# A minibinder for a Theionarchaea nucleotidyltransferase domain-containing protein

Target sequence: MDVLNEVTEQCRKALGKNLVSVVLFGSTARGLQDSRSDIDVLIVVEEEVDNNFFKDIWIDLLMNYGVKLDTIVMAKKDVVDNFNYFSPLFLSFALGITILFDEGFFEKEYFKFLGRLKEENIKYVEGGKVWDLQKISSEILQ

Starting binder: MSVIERLQEISDRLEARGSFRIDPDPKSGSYRITPRNPSPNGFLLLSDEELRELQSLFREFRRRYQ

Predicted starting complex, target first:
Amino acid sequence: MDVLNEVTEQCRKALGKNLVSVVLFGSTARGLQDSRSDIDVLIVVEEEVDNNFFKDIWIDLLMNYGVKLDTIVMAKKDVVDNFNYFSPLFLSFALGITILFDEGFFEKEYFKFLGRLKEENIKYVEGGKVWDLQKISSEILQ
Amino acid sequence: MSVIERLQEISDRLEARGSFRIDPDPKSGSYRITPRNPSPNGFLLLSDEELRELQSLFREFRRRYQ
């Protein structure tokens, strides 16, 4: 069984209707992973859950697949805020993402974000360590 | 033309213009979005019509494979 399908299924099972999106980011999302890479996952929910909610699920995934997940969980409002403020993490999504599950919310916000990068005359250097974001990049690189 | 073929066709056009590439995977129900050459014109060289078509294709892909 594909480990990414299992991550998605465990999220759906645990969260039910509370699950909005499961999004890979980082090297795995761009197809650049090696065999030892952690899998970076953003989980979007309707309503926040406590930090212990996923503990047993992530342990099971490690035990069954030998894969460590680095997860971030946030509500829809936090996603919108991060895109609007160009947080360093969310700026990195301009390098590429893989959407494993989405009710449509994340895709919509992501394309709005990409449009704003264009409108703000934001530059990105391929393989780059530094984003040439006009007003916002100087604040991010502080 | 299937939703996969339509997504691939739109992806090829967008990538040729330096916008982004879309790689659907019907086996997992996932799709990868890779922006290319993020210059001022590179992220969204698509019309409102193309964006609506793309969003419609993503909805159909999610319905069928997700």

All structures and effects on binding described here are computed predictions, not measurements.

## The binder's second helix and nearby loops

Round 1. Taking the starting binder as the reference, the best design so far, what do the substitutions P38H/R62E/Q66R do?

Result: Predicted binding is greatly reduced, and the variant has no reliable pose. In the reference, binder R62 forms a salt bridge with target E107, and both R62 and Q66 hydrogen-bond to the backbone of target D102. A glutamate at 62 would probably be repelled by this acidic patch.

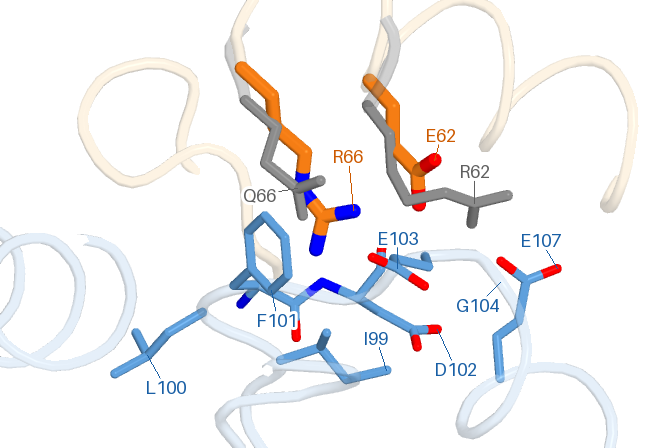
Q66R and R62E overlaid on the reference pose near D102 and E107, with old side chains gray, new ones orange and target residues blue. Each close-up shows one of several predicted models, with close polar atoms joined by dashes; some don't hold up in repeat predictions, and the text doesn't count them.

Round 2. How does T34Y/P38N/L51R/F58H compare?

Result: It ranks far lower and cannot be placed with confidence. Binder L51 and F58 originally lie against target F111, a hydrophobic ring that charged or polar replacements may cover poorly.

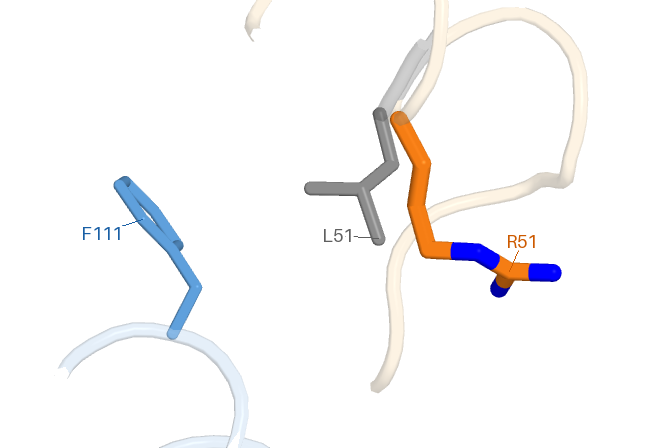
L51R overlaid on the reference pose beside target F111.

Round 3. What follows from Y31W/F43R/F58M?

Result: A large predicted loss, with an uncertain pose. Tryptophan lacks the hydroxyl that binder Y31 offers target E107, and arginine puts a charge where binder F43 meets target L114. Either could contribute, as could removing the F58 ring.

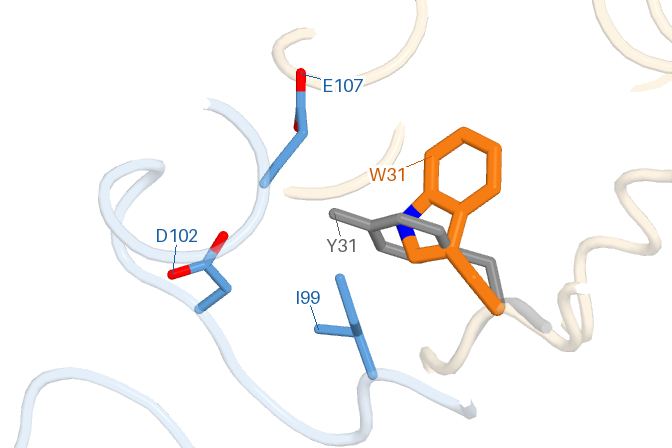
Y31W overlaid on the reference pose near target I99, D102 and E107.

Round 4. Where does S39V/R62N/Q66F rank?

Result: Far below the reference, without a dependable pose. Asparagine cannot reproduce the salt bridge to target E107, and a phenylalanine side chain cannot hydrogen-bond to target D102, so the binder's C-terminal end plausibly loses its hold.

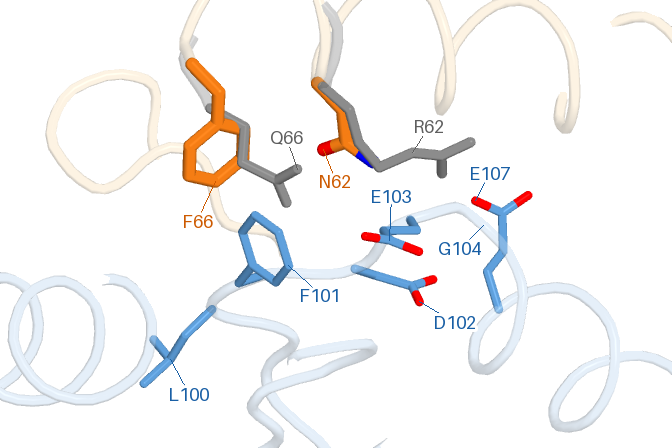
R62N and Q66F overlaid on the reference pose near target F101, D102 and E107.

Round 5. What is the effect of P40S/F43W/R62M?

Result: It is expected to reduce affinity sharply, and no clear binding mode emerges. Methionine is long but offers target E107 no charge. The loop substitutions may also disturb contacts with target N121 and L114.

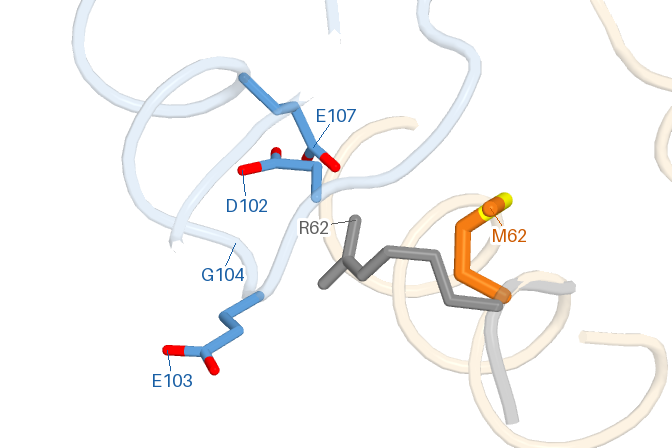
R62M overlaid on the reference pose near target D102 and E107.

Round 6. How does F20W/T34V/S39Q/R62K fare?

Result: It scores far below the reference, its placement uncertain. Lysine keeps the positive charge but lacks arginine's spread of hydrogen-bond donors. Alternatively, tryptophan may crowd the spot where binder F20 meets target F111.

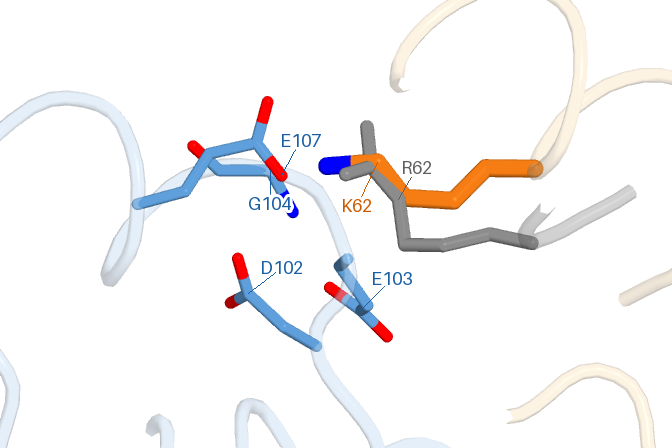
R62K near target D102, E103, G104 and E107.

## The binder's second strand and its surroundings

Round 7. What happens with F20L/S28R/S30I/F58Y?

Result: Predicted binding falls steeply, leaving no trustworthy pose. Binder F20 and F58 both contact target F111 in the reference, and binder S30 meets target L100. Those contacts do not single out a cause.

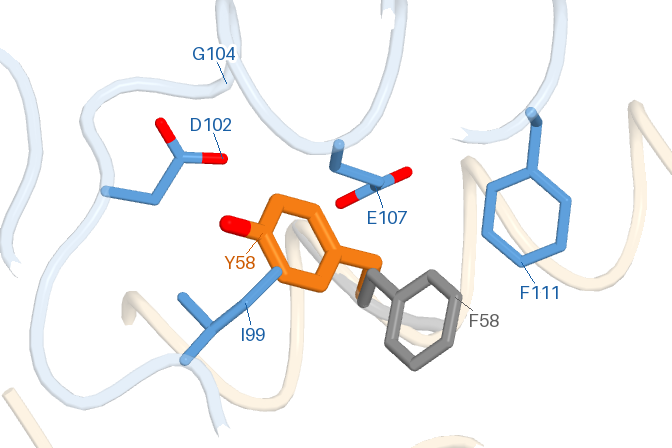
F58Y overlaid on the reference pose near target E107 and F111.

Round 8. What does S30I/R32Q/I33A/L54H do?

Result: The variant ranks far lower, with its position unresolved. Alanine probably leaves a gap where binder I33 meets target Y110 and F111, while histidine at 54 brings polarity beside F111. The hydrogen bonds from binder R32 to target A29 and T98 may also suffer.

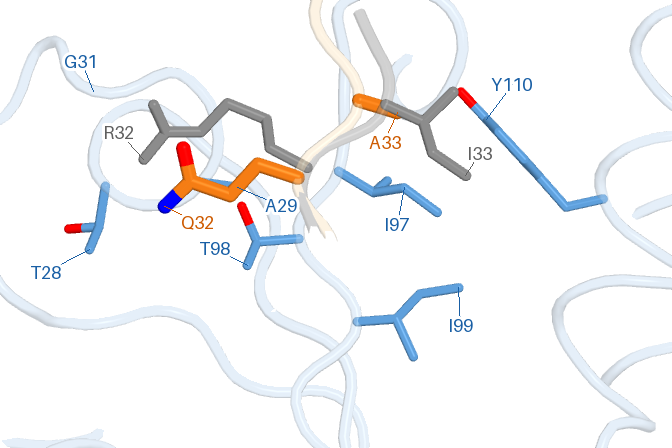
I33A and R32Q overlaid on the reference pose near target A29, I97, T98 and Y110.

Round 9. How does Y31L/I33L/S39E/L45P compare?

Result: Predicted binding is greatly improved, and this variant becomes the reference. Binder L33 keeps the backbone hydrogen bond to target I97, and its differently branched side chain lies against I97, I99 and Y110 instead of Y110 and F111. Binder P45 gains a contact with target K118, and binder E39 grazes target W131.

Binder L31 keeps its backbone bond to target I99 but gives up the packing there and the hydrogen bond to E107. The pose shifts, and binder R32 no longer rests against target A29. A better fit at 33 or a stiffer loop at 45 may outweigh these losses, but neither is tested alone.

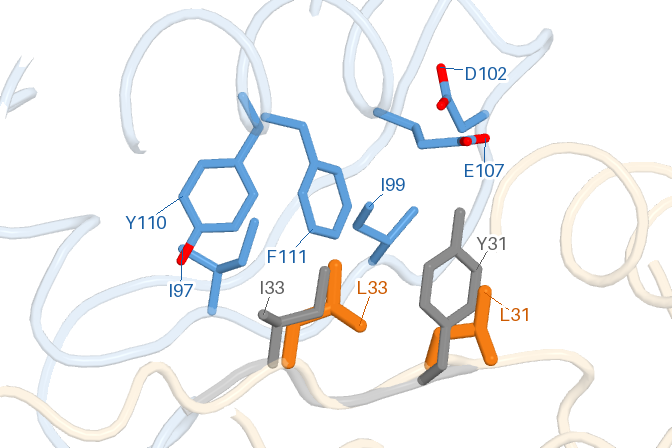
I33L and Y31L near target I97, I99, E107 and Y110.

Round 10. From this reference, what follows from S30A/L31Y/F58L?

Result: A predicted gain, and all three substitutions are carried forward. The restored binder Y31 again lies against target I99 and hydrogen-bonds to E107, a plausible contribution. Binder A30 maintains contact with target L100, as binder L58 does with target E107 and F111.

The pose shifts again: binder F43 reaches target L117, and binder L44 meets target F111 and L114, although binder L33 leaves target I99. This extra hydrophobic contact from the loop could also matter.

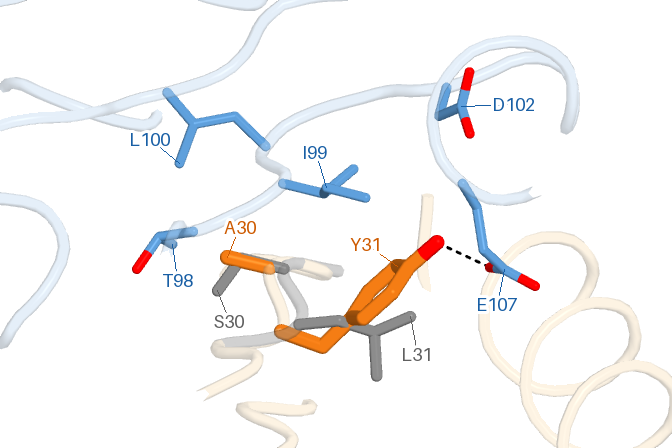
L31Y and S30A near target I99, L100 and E107.

## The strand and loop along the target's hydrophobic face

Round 11. Where does A30G/L33I/F43W/L51F rank?

Result: Far below the round 10 reference. Binder F43 sits among target A94, L114, L117 and L133, whereas W43 meets L114 and I136 in a shifted pose. Binder L44 loses target F111 and L114, suggesting that the larger ring displaces the loop. Binder G30, lacking a side chain, only brushes target I99 and L100.

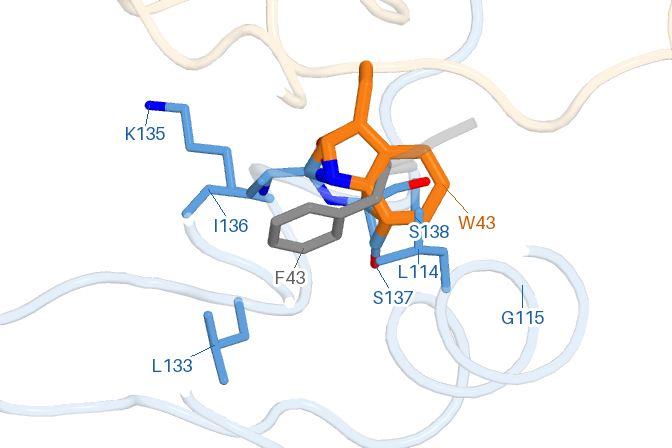
F43W near target L114, L133 and I136.

Round 12. What is the effect of L33A/R62E/Q66E?

Result: Affinity is expected to drop sharply, and the pose is unreliable. Alanine likely cannot fill the space binder L33 occupies among target I97, Y110 and F111. The glutamates also bring negative charge toward target D102 and E107.

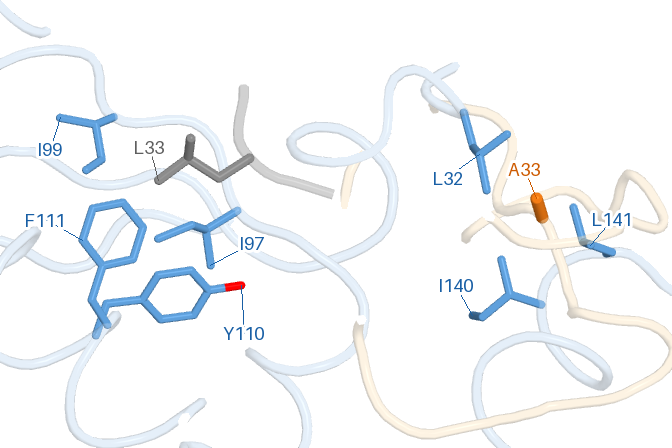
L33A overlaid on the reference pose near target I97, Y110 and F111.

Round 13. How does L33I/P38I/P40A fare?

Result: Predicted binding is essentially unchanged, so the reference stays. Binder I33 keeps the backbone bond to target I97 but rests only against Y110, and binder P35 loses target A94 and L114. New contacts may compensate: binder I38 meets target L95, and binder F43 reaches target W131. Neither residue at 40 makes steady contact.

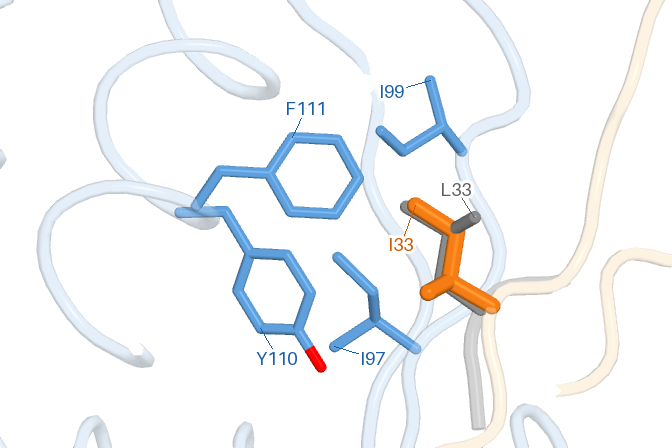
L33I near target I97, I99, Y110 and F111.

Round 14. What happens with Y31M/R32L/L33I/P35I?

Result: A large predicted loss, with no convincing pose. Since L33I is tolerated in round 13, the other substitutions are likelier causes. Methionine lacks the hydroxyl for target E107, while the changes at 32 and 35 may disturb contacts with target A29, A94 and L114.

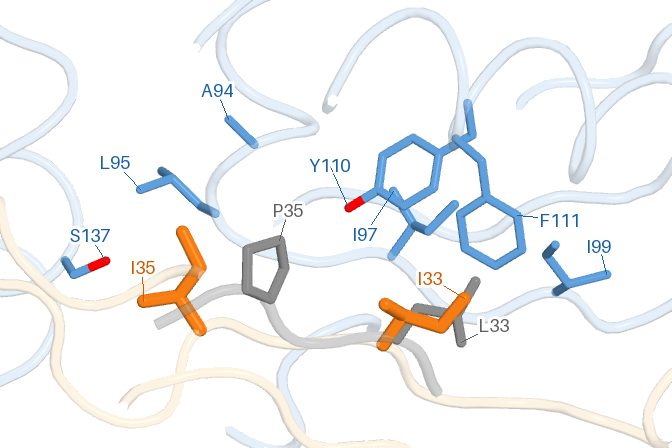
P35I and L33I overlaid on the reference pose near target A94, I97 and Y110.

Round 15. What does R32F/L33M/L44Q/R62F do?

Result: It scores far below the reference and has no settled placement. Phenylalanine at 62 cannot form the salt bridge to target E107, and glutamine at 44 probably suits the greasy surface of target F111 and L114 poorly.

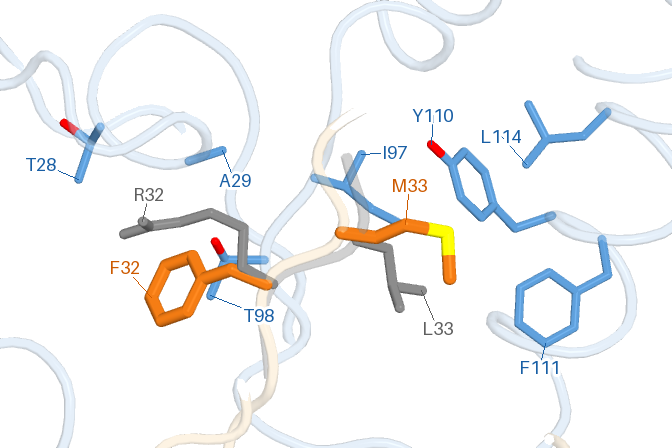
L33M and R32F overlaid on the reference pose near target A29, I97 and Y110.

Round 16. How does Y31H/L33M/N37D/F43M compare?

Result: Predicted binding is strongly reduced, and the pose is in doubt. Histidine may be too short to reach target E107, and flexible methionines may fill the hydrophobic sites of binder L33 and F43 less snugly.

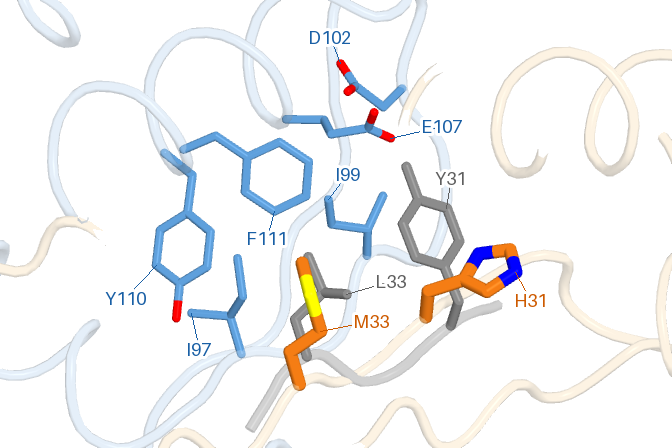
L33M and Y31H overlaid on the reference pose near target I97, I99 and E107.

## The whole interface

The best design is the one from round 10. It carries S30A/I33L/S39E/L45P/F58L, ranks far above the start and has a confidently predicted interface.

Final binder: MSVIERLQEISDRLEARGSFRIDPDPKSGAYRLTPRNPEPNGFLPLSDEELRELQSLLREFRRRYQ

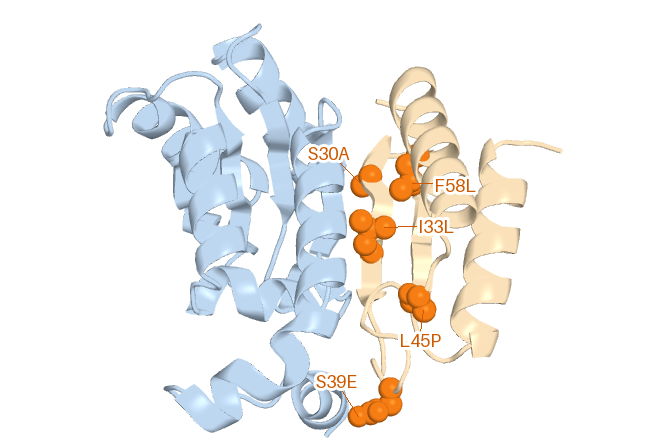
The final complex, with the target pale blue, the binder pale orange and side chains that differ from the start as orange spheres.

Every round combines substitutions, so preferences at single positions are inferences. The predictions favor a binder strand whose backbone pairs with target I99 and I97 through positions 31 and 33. They favor tyrosine at 31 to reach target E107, and a branched aliphatic residue at 33, leucine in the best design. Beside these, that design has a small alanine at 30 and keeps R32 and P35.

Around target F111 and L114, the predictions favor hydrophobic cover from binder F20, F43, L44, L51, L54 and L58. At the acidic patch of target D102 and E107, they favor binder R62 for charge and hydrogen bonding, supported by Q66.

The changes to avoid are those seen in low-ranking variants: replacing binder R32, F43 or R62, shrinking 33 to alanine, adding acids at 62 or 66, and putting polar or charged side chains into the hydrophobic cover.